Interviewer: What is the target, and where does the binder sit?

Designer: It is an ABM domain-containing protein from Actinomycetes, possibly just one domain of it. The binder, an antibody Fv, sits across helices, loops and the edge of a strand. Every structure here is a model, and every gain, loss or retention of binding is computed rather than measured.

Interviewer: The target sequence is MTFAVVSVHSPRAEHRDAVLDSMQRYSGVARSQPGLVWTGVVDDAGGRFVGIAVWENEDAARRAAPALMAEVGDDPFTTWDEHPIDSLRGLLR

The starting binder is VH: EVKLEESGAELVRPGASVTLSCAASGYTFTDYKMHWVKQPPVGGLEWIGTLDPGKGKTAYNQNFKGRATLTADKSSSTAYMELRSLTSEDSAVYYCTRSLKTRRKKSGSGWMDYWGQGTSVTVSS VL: DIQMTQSPSSLSASLGGKVTITCQSSQDVFELLGWYQHKPGKGPRLLIHYAYVLQPDIPSRFSGSGSGRDYSFSISNLEPEDTATYYCLQRFDESRTFGAGTKLELK

Folding the sequences together gives this model.
């Protein structure tokens, strides 16, 4: 079953470009990983960014995760975002 | 043969400052960030801050912001931590430790993977 | 700030046995959690990065697991050299937070 990884960022106004850049770097690494189905960033009307990555299965997502987090894990999200990143991971039904 | 050689034990008075050094060898100094970590006599490890020696960029634990300053000398491959306004609560062993700068597709990047032996600082009580 | 709650604070165990240590973070750290061994007179040693990836030269009797806010670390087939204090570390964001530590003693 396909597996989804979703993250919600609440960027401070002065840091919106930096958060988007981080999410785009994440997506770039994801596209080089085996088993990615698709990835995208939703810009909601409330000023949040929602990152979505869909994988062929949970194992594909787990195998990709170390490289993805190596790319963005040092980014200063607590400075950039108003709230902690909210996340959801699960089977896509 | 990676080495992080820390400066010797310090005995200092309350209110004073101390500067600790960490001399790096056996690797390319600017490929790694340098971190400083406190171990008090009772309690666990506490991260103080991080320095990118290539660009001079720093990040600090809020508990040390304004009291700690991290610097480096690229020509001697040496990192420094100045800690100011010392109190008895600053008596501790202080470690330097490195992390490989983040690189795409390397899962081990960013982890503090090699540590110095520690420097003991005693603030007179 | 991200808080790390590590338990238990101390353990006593028999040679050849197994122990498990847990860490809970105050927010999701996205598996950016490592496990360190610390012996007196030496710098800490990284055992596991990214929740479950063993460092080179670390025996497979050390293991890690978890996701989200809840992480576990286990040592099986305990040996006398495993006497040490163990720490989890989160490295999400540019901050770093250690757990309070677990002191392991072997008989």
């Amino acid at each position: 079953m396909t597996f989804a990884v979703v993250s919600v960022h609440s960027p401070r106004a002065e840091h919106r470009d930096a958060v988007l850049d981080s999410m785009q770097r994440y997506s770039g690494v994801a596209r080089s990983q085996p088993g990615l189905v698709w990835t995208g960033v939703v810009d909601d009307a409330g000023g949040r960014f929602v990152g979505i990555a869909v994988w062929e299965n949970e194992d594909a997502a787990r195998r990709a995760a170390p490289a993805l987090m190596a790319e963005v894990g040092d980014d200063p999200f607590t400075t950039w975002d108003e709230h902690p990143i909210d996340s959801l991971r699960g089977l896509l039904r | 043969e990676v080495k992080l050689e820390e400066s010797g034990a310090e005995l200092v008075r309350p209110g004073a400052s101390v500067t600790l050094s960490c001399a790096a060898s056996g690797y390319t100094f600017t490929d790694y960030k340098m971190h400083w970590v406190k171990q008090p006599p009772v309690g666990g490890l506490e991260w103080i801050g991080t320095l990118d020696p290539g660009k001079g960029k720093t990040a600090y634990n809020q508990n040390f912001k304004g009291r700690a300053t991290l610097t480096a000398d690229k020509s001697s491959s040496t990192a420094y931590m100045e800690l100011r306004s010392l109190t008895s609560e600053d008596s501790a062993v202080y470690y330097c430790t490195r992390s490989l700068k983040t690189r795409r597709k390397k899962s081990g990047s960013g982890w503090m993977d090699y540590w110095g032996q520690g420097t003991s600082v005693t603030v007179s009580s | 700030d991200i808080q790390m709650t590590q338990s238990p604070s101390s353990l006593s165990a028999s040679l050849g046995g197994k122990v498990t240590i847990t860490c809970q973070s105050s927010q999701d750290v996205f598996e950016l959690l490592g496990w360190y061994q610390h012996k007196p007179g030496k710098g800490p040693r990284l055992l596991i990065h990214y929740a479950y990836v063993l460092q080179p030269d670390i025996p497979s009797r050390f293991s890690g697991s978890g996701s989200g806010r809840d992480y576990s670390f286990s040592i099986s087939n305990l040996e006398p050299e495993d006497t040490a204090t163990y720490y989890c570390l989160q490295r999400f964001d540019e901050s770093r937070t250690f757990g309070a530590g677990t002191k392991l003693e072997l008989k």

HC and LC mark the binder's heavy and light chains, each numbered sequentially, and other residues are the target's. Each variant builds on the baseline, the best design so far.

LC Phe30 rests on Met69 and Ile85, and LC Glu94 on Pro76. True or false: LC F30S/E94W would cost some binding.

Designer: True, binding is predicted to fall. LC Ser30 finds no steady partner and LC Trp94 only grazes Asp74. Uncovering a hydrophobic patch probably hurts, though either mutation could be responsible.

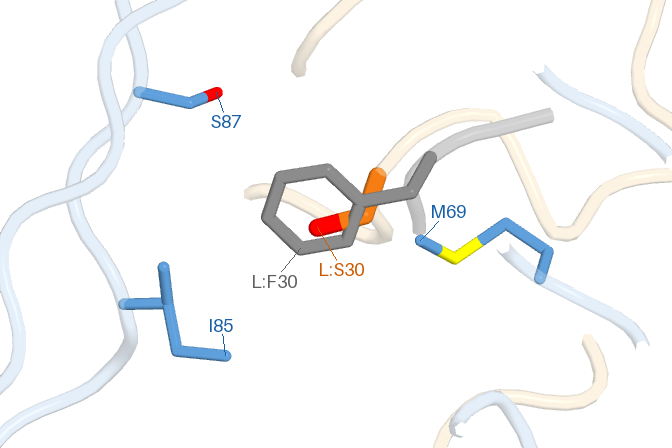
LC F30S near Met69, Ile85 and Ser87, with the old side chain gray, the new one orange and target residues blue. In every panel, a dashed line is a polar contact in that particular model; only those that persist from model to model count as bonds in the text.

Interviewer: HC Thr102 touches Ala70 and Glu71, LC Phe30 covers Met69 and Ile85, and LC Tyr52 grazes Arg62 and Pro66. Tell me whether HC T102S with LC F30Y/Y52F affects binding.

Designer: It seems to: predicted binding improves, making this the baseline. HC Ser102 keeps Glu71, LC Tyr30 packs against Ile85 and hydrogen-bonds to its backbone, and LC Phe52 settles on Arg62. Better seating of the rings may explain it.

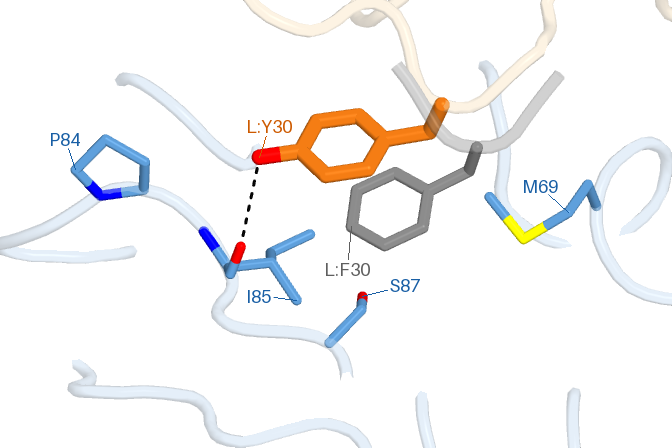
LC F30Y with Met69, Pro84, Ile85 and Ser87.

Interviewer: HC Ser102 lies against Glu71, and HC Ser109 brushes Ala70. What would you expect from HC S102K/S109Y?

Designer: Expect much weaker binding. HC Lys102 pairs with Asp75 and HC Tyr109 hydrogen-bonds to the backbone around Ala70, but the pose shifts and the lysine comes near Arg25. Repulsion and added bulk may outweigh the new bonds.

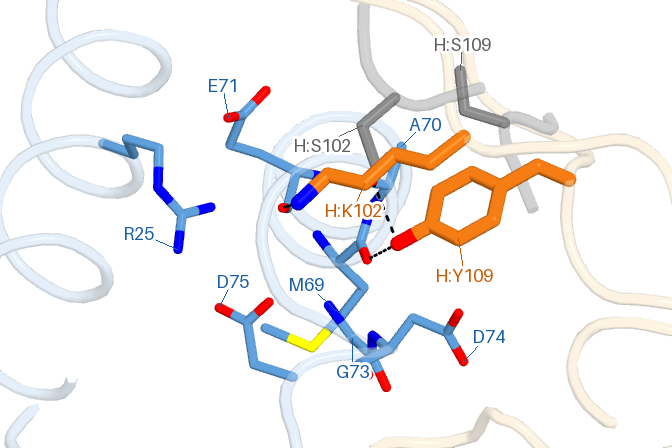
HC S102K/S109Y with Arg25, Ala70, Glu71, Asp74 and Asp75.

Interviewer: LC Leu32 contacts Met69 and Gly73, LC Tyr50 covers Ala65, Pro66 and Met69, and LC Phe52 meets Arg62. True or false: LC L32T/Y50L/F52M would cost binding.

Designer: True, the predicted loss is large. No reliable placement emerges, so new contacts can't be read. Removing two rings and shortening the leucine plausibly dismantles the surface facing the helix.

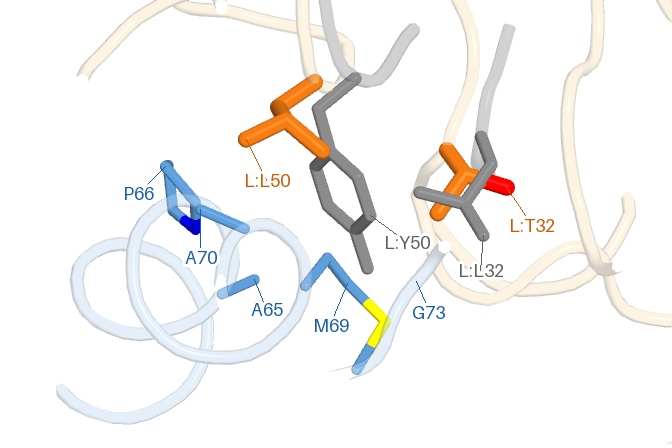
LC Y50L/L32T with Ala65, Pro66, Met69, Ala70 and Gly73.

Interviewer: HC Arg104 touches Val29, and LC Glu31 now hardly reaches Arg89. Does HC R104Y with LC E31Y affect binding?

Designer: Modelled binding improves, and both mutations are kept. HC Tyr104 has no lasting contact, but LC Tyr31 lies on Arg62 and Ala65. The pose shifts, and HC Lys105 gains a salt bridge to Glu71. A ring against the helix may be worth more than a marginal charge pair.

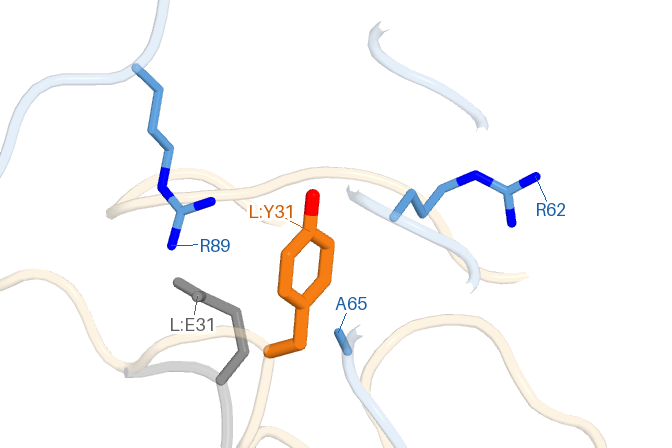
LC E31Y with Arg62, Ala65 and Arg89.

Interviewer: LC Leu32 still touches Met69 and Gly73, and LC Phe52 spans Arg62 and Pro66. What would you expect from LC L32K/F52Y?

Designer: Expect far weaker binding, in a different pose. LC Lys32 pairs with Asp74, and LC Tyr52 moves to Met69 and Arg89. A charge may be ill suited to the leucine's nonpolar spot.

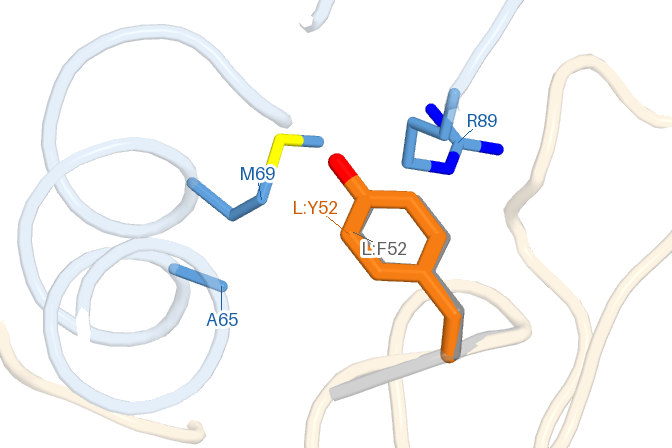
LC F52Y with Ala65, Met69 and Arg89, the old binder laid onto the new pose.

Interviewer: HC Pro53 and HC Ser107 have no steady contacts. LC Tyr30 hydrogen-bonds to Ser7 and covers Met69 and Ile85. True or false: HC P53T/S107I with LC Y30F would cost binding.

Designer: False; it gains predicted binding and becomes the baseline. HC Ile107 reaches Pro66, LC Phe30 sits on Ile85 and Ser87, and HC Thr53 remains without a partner. The added hydrophobic contact at Pro66 is a plausible contributor, and the tyrosine hydroxyl looks dispensable.

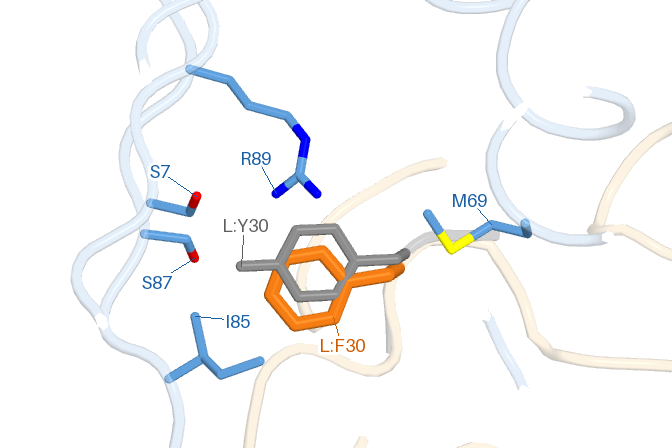
LC Y30F with Ser7, Met69, Ile85, Ser87 and Arg89.

Interviewer: LC Phe30 is on Ile85 and Ser87, LC Tyr50 on Pro66 and Met69, and LC Phe52 on Arg62 and Pro66. Tell me whether LC F30Y/Y50G/F52L affects binding.

Designer: Predicted binding weakens sharply. LC Tyr30 keeps both partners, but LC Leu52 retains only Arg62 and LC Gly50 holds nothing. The gap over Pro66 and Met69 is the likeliest cause.

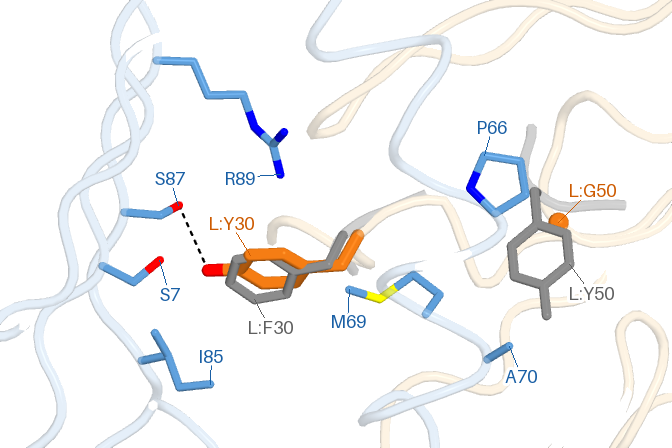
LC F30Y/Y50G with Pro66, Met69, Ile85 and Ser87.

Interviewer: HC Ser109 grazes Asp74, LC Asp93 grazes Thr78, and LC Phe30 is as before. What would you expect from HC S109A with LC F30Y/D93F?

Designer: Expect a large loss. HC Ala109 makes no steady contact, LC Tyr30 keeps the same partners, and LC Phe93 spreads over Asp75, Pro76 and Thr78. The contacts don't explain the drop.

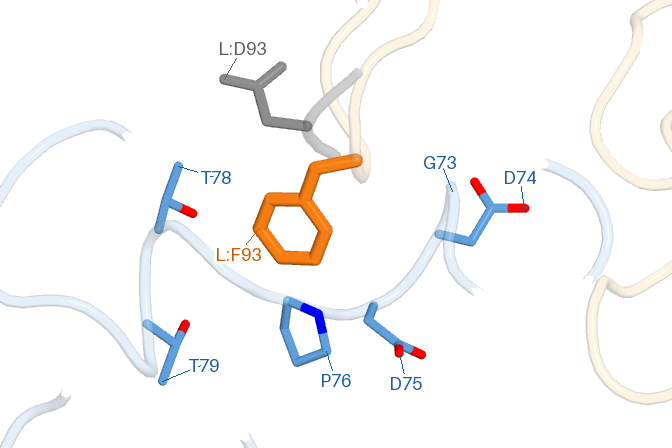
LC D93F with Asp74, Asp75, Pro76 and Thr78.

Interviewer: LC Phe30 covers Ile85 and Ser87, LC Tyr31 covers Arg62 and Ala65, and LC Arg96 just reaches Asp74. True or false: LC F30S/Y31I/R96Y would cost binding.

Designer: True, heavily so in the prediction. LC Ser30 only brushes Met69 and Arg89, LC Ile31 trades Arg62 for Met69, and LC Tyr96 has no partner. The smaller side chains probably cannot replace two neighbouring rings.

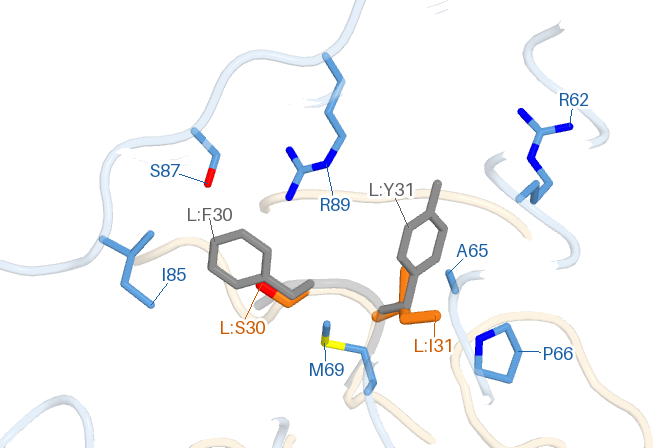
LC Y31I/F30S with Arg62, Ala65, Met69, Ile85 and Ser87.

Interviewer: With LC Phe30 on Ile85 and Ser87, and LC Leu32 on Met69 and Gly73, does LC F30N/L32Y affect binding?

Designer: Computed binding falls steeply. LC Asn30 hydrogen-bonds to Ser87 and LC Tyr32 to the Gly73 backbone, but the pose shifts and LC Asp28 loses Ser87 and Arg89. Tyrosine may be too bulky for the leucine's place.

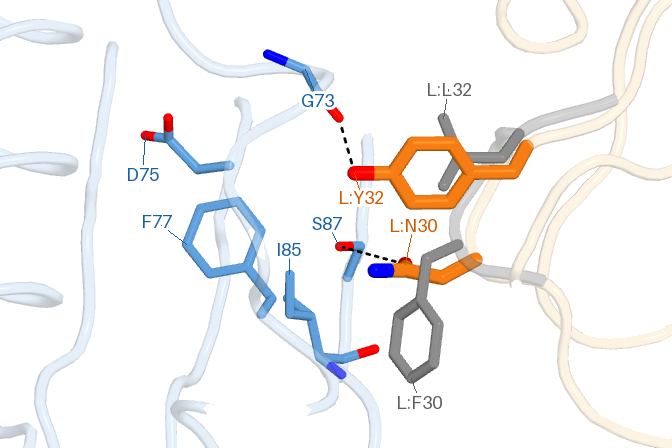
LC L32Y/F30N with Gly73, Ile85 and Ser87, the old binder laid onto the new pose.

Interviewer: HC Ile107 touches Pro66, while LC Asp28 hydrogen-bonds to Ser87 and forms a salt bridge with Arg89. What would you expect from HC I107L with LC D28Y?

Designer: Expect weaker binding, likely. HC Leu107 keeps Pro66, and LC Tyr28 lies on Ser87 and bonds to its backbone. The missing salt bridge is the main suspect.

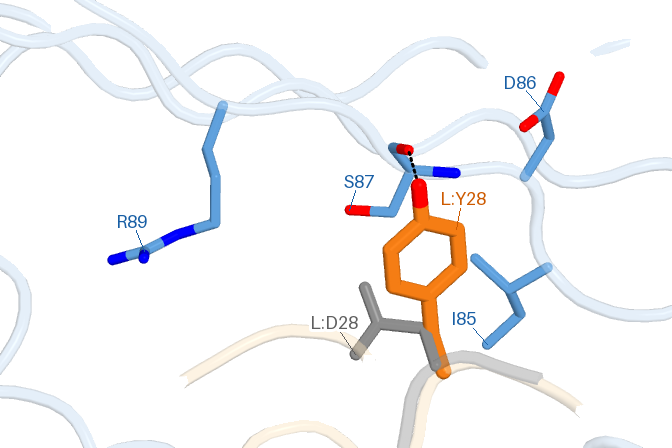
LC D28Y with Ile85, Asp86, Ser87 and Arg89.

Interviewer: HC Lys105 pairs with Glu71, though near Arg25. LC Gln27 touches Pro84, and LC Phe52 spans Arg62 and Pro66. True or false: HC K105H with LC Q27I/F52D would cost binding.

Designer: True, predicted binding drops. HC His105 bonds to the Ala70 backbone, LC Ile27 keeps Pro84, and LC Asp52 pairs with Arg62. That salt bridge apparently doesn't repay losing the one to Glu71 and the ring on Pro66.

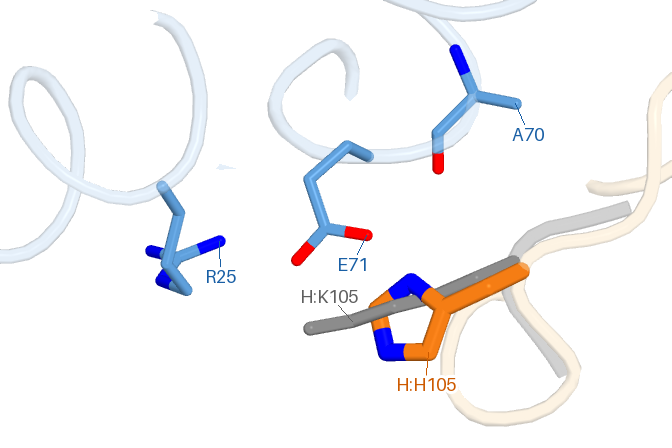
HC K105H with Arg25, Ala70 and Glu71.

Interviewer: HC Ile107 is on Pro66, HC Gly110 skims Asp74, and LC Leu32 is on Met69 and Gly73. Tell me whether HC I107L/G110L with LC L32K affects binding.

Designer: Modelled binding is much weaker. HC Leu107 keeps Pro66, HC Leu110 reaches Ala70, and LC Lys32 touches Met69 and bonds to the Gly73 backbone. Burying a charge may be costly, as may replacing a flexible loop glycine.

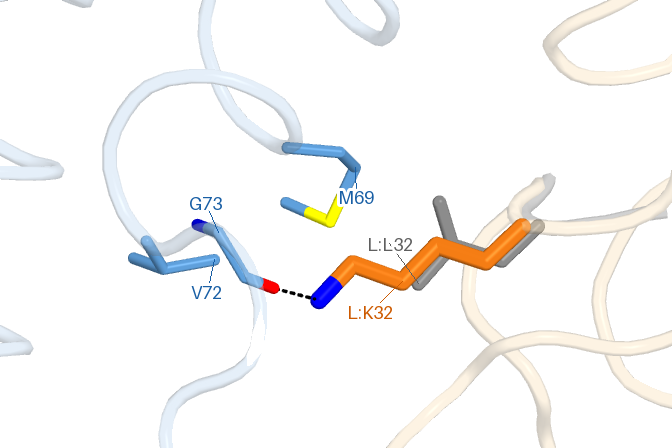
LC L32K with Met69, Val72 and Gly73.

Interviewer: LC Asp28 holds Ser87 and Arg89, and LC Phe52 covers Arg62 and Pro66. What would you expect from LC D28F/F52A?

Designer: Expect far weaker binding. LC Phe28 merely rests on Ser87, and LC Ala52 loses touch with the target. Giving up both a charge pair and a ring's packing probably adds up.

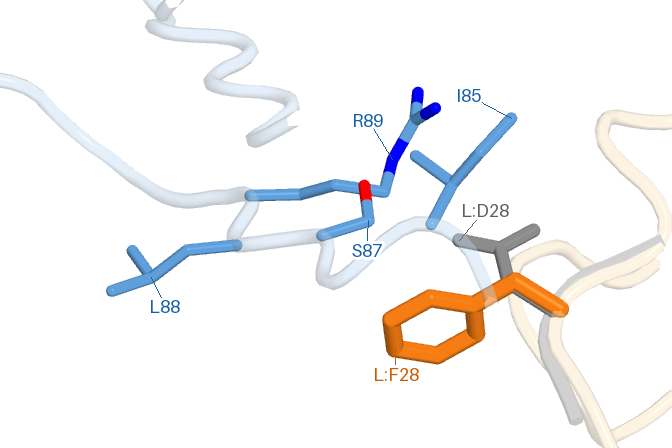
LC D28F with Ile85, Ser87, Leu88 and Arg89.

Interviewer: HC Lys105 pairs with Glu71, LC Tyr31 covers Arg62 and Ala65, and LC Arg91 pairs with Asp74. True or false: HC K105R with LC Y31W/R91F would cost binding.

Designer: True, by a wide predicted margin. The pose shifts as LC Trp31 spreads over Glu58, Ala61, Arg62 and Arg89. HC Arg105 scarcely reaches Glu71, and LC Phe91 has no partner. The broader ring seems not to offset the lost salt bridges.

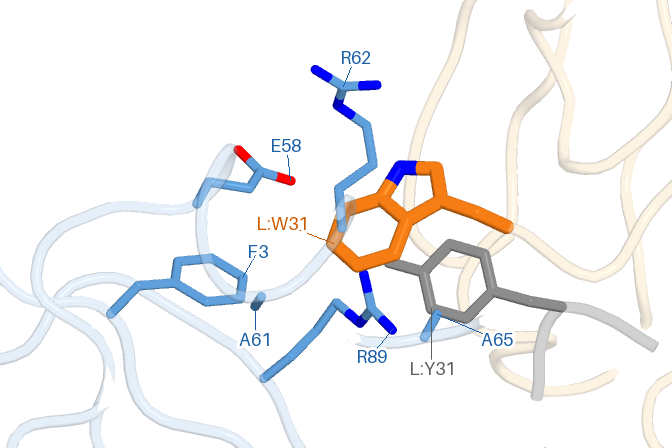
LC Y31W with Glu58, Ala61, Arg62, Ala65 and Arg89.

Interviewer: HC Lys106 brushes Ala70, and HC Ile107 sits on Pro66. Does HC K106V/I107W affect binding?

Designer: It doesn't appear to in the prediction, and the baseline stands. HC Val106 still brushes Ala70, and HC Trp107 still covers Pro66. This edge of the interface seems to have room to spare.

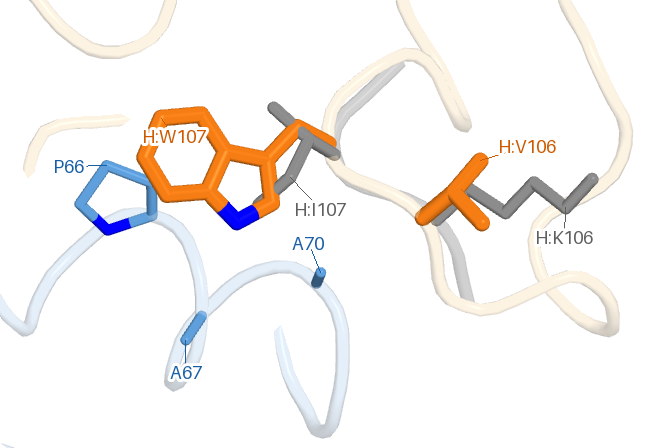
HC I107W/K106V with Pro66, Ala67 and Ala70.

Interviewer: LC Asp28 holds Ser87 and Arg89, LC Tyr50 covers Pro66 and Met69, and LC Arg91 pairs with Asp74. What would you expect from LC D28F/Y50D/R91H?

Designer: Expect much weaker binding, with no trustworthy pose to inspect. The variant removes both salt-bridging side chains and puts an acid where a ring covered hydrophobic surface, any of which could matter.

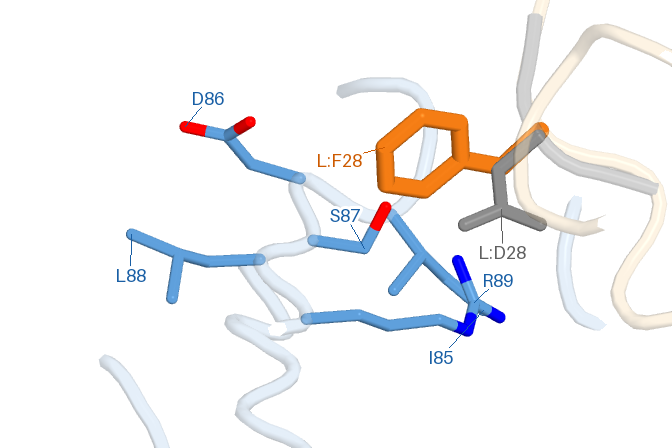
LC D28F with Ile85, Asp86, Ser87 and Arg89, the variant laid onto the earlier design's pose.

Interviewer: Which design comes out best overall?

Designer: The one carrying HC P53T/T102S/R104Y/S107I and LC E31Y/Y52F, with LC Phe30 restored. It is predicted to bind far better than the start, with a confidently modelled interface. Its sequence is VH: EVKLEESGAELVRPGASVTLSCAASGYTFTDYKMHWVKQPPVGGLEWIGTLDTGKGKTAYNQNFKGRATLTADKSSSTAYMELRSLTSEDSAVYYCTRSLKSRYKKIGSGWMDYWGQGTSVTVSS VL: DIQMTQSPSSLSASLGGKVTITCQSSQDVFYLLGWYQHKPGKGPRLLIHYAFVLQPDIPSRFSGSGSGRDYSFSISNLEPEDTATYYCLQRFDESRTFGAGTKLELK

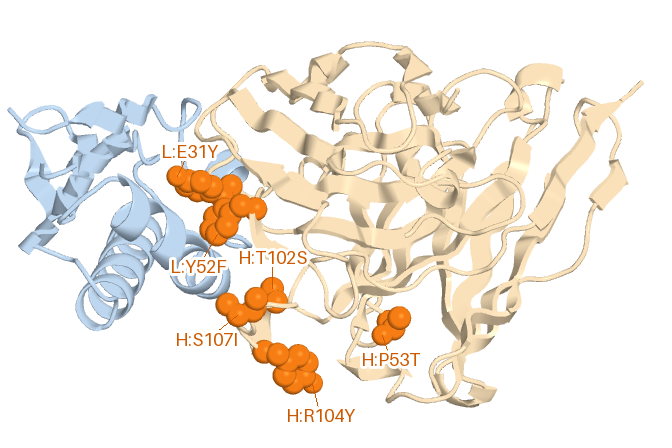
The final complex, with the target pale blue, the binder pale orange and side chains that differ from the start as orange spheres.

Interviewer: So what does this target want from a binder?

Designer: No mutation is tested alone, so these are inferences. The predictions favor light-chain rings along the helix from Arg62 to Met69, namely LC Tyr31, Tyr50 and Phe52, with a compact, uncharged LC Leu32 on Met69 and Gly73. They favor phenylalanine or tyrosine at LC position 30 over Ile85, and a hydrophobic side chain at HC position 107 on Pro66, where size seems flexible.

Around that core they favor matched charges: LC Asp28 with Arg89, LC Arg91 with Asp74, and HC Lys105 with Glu71. They disfavor shrinking the rings, breaking those pairs, putting lysine or tyrosine at LC position 32, and enlarging HC positions 102 and 109 together, even when the replacement offers new hydrogen bonds.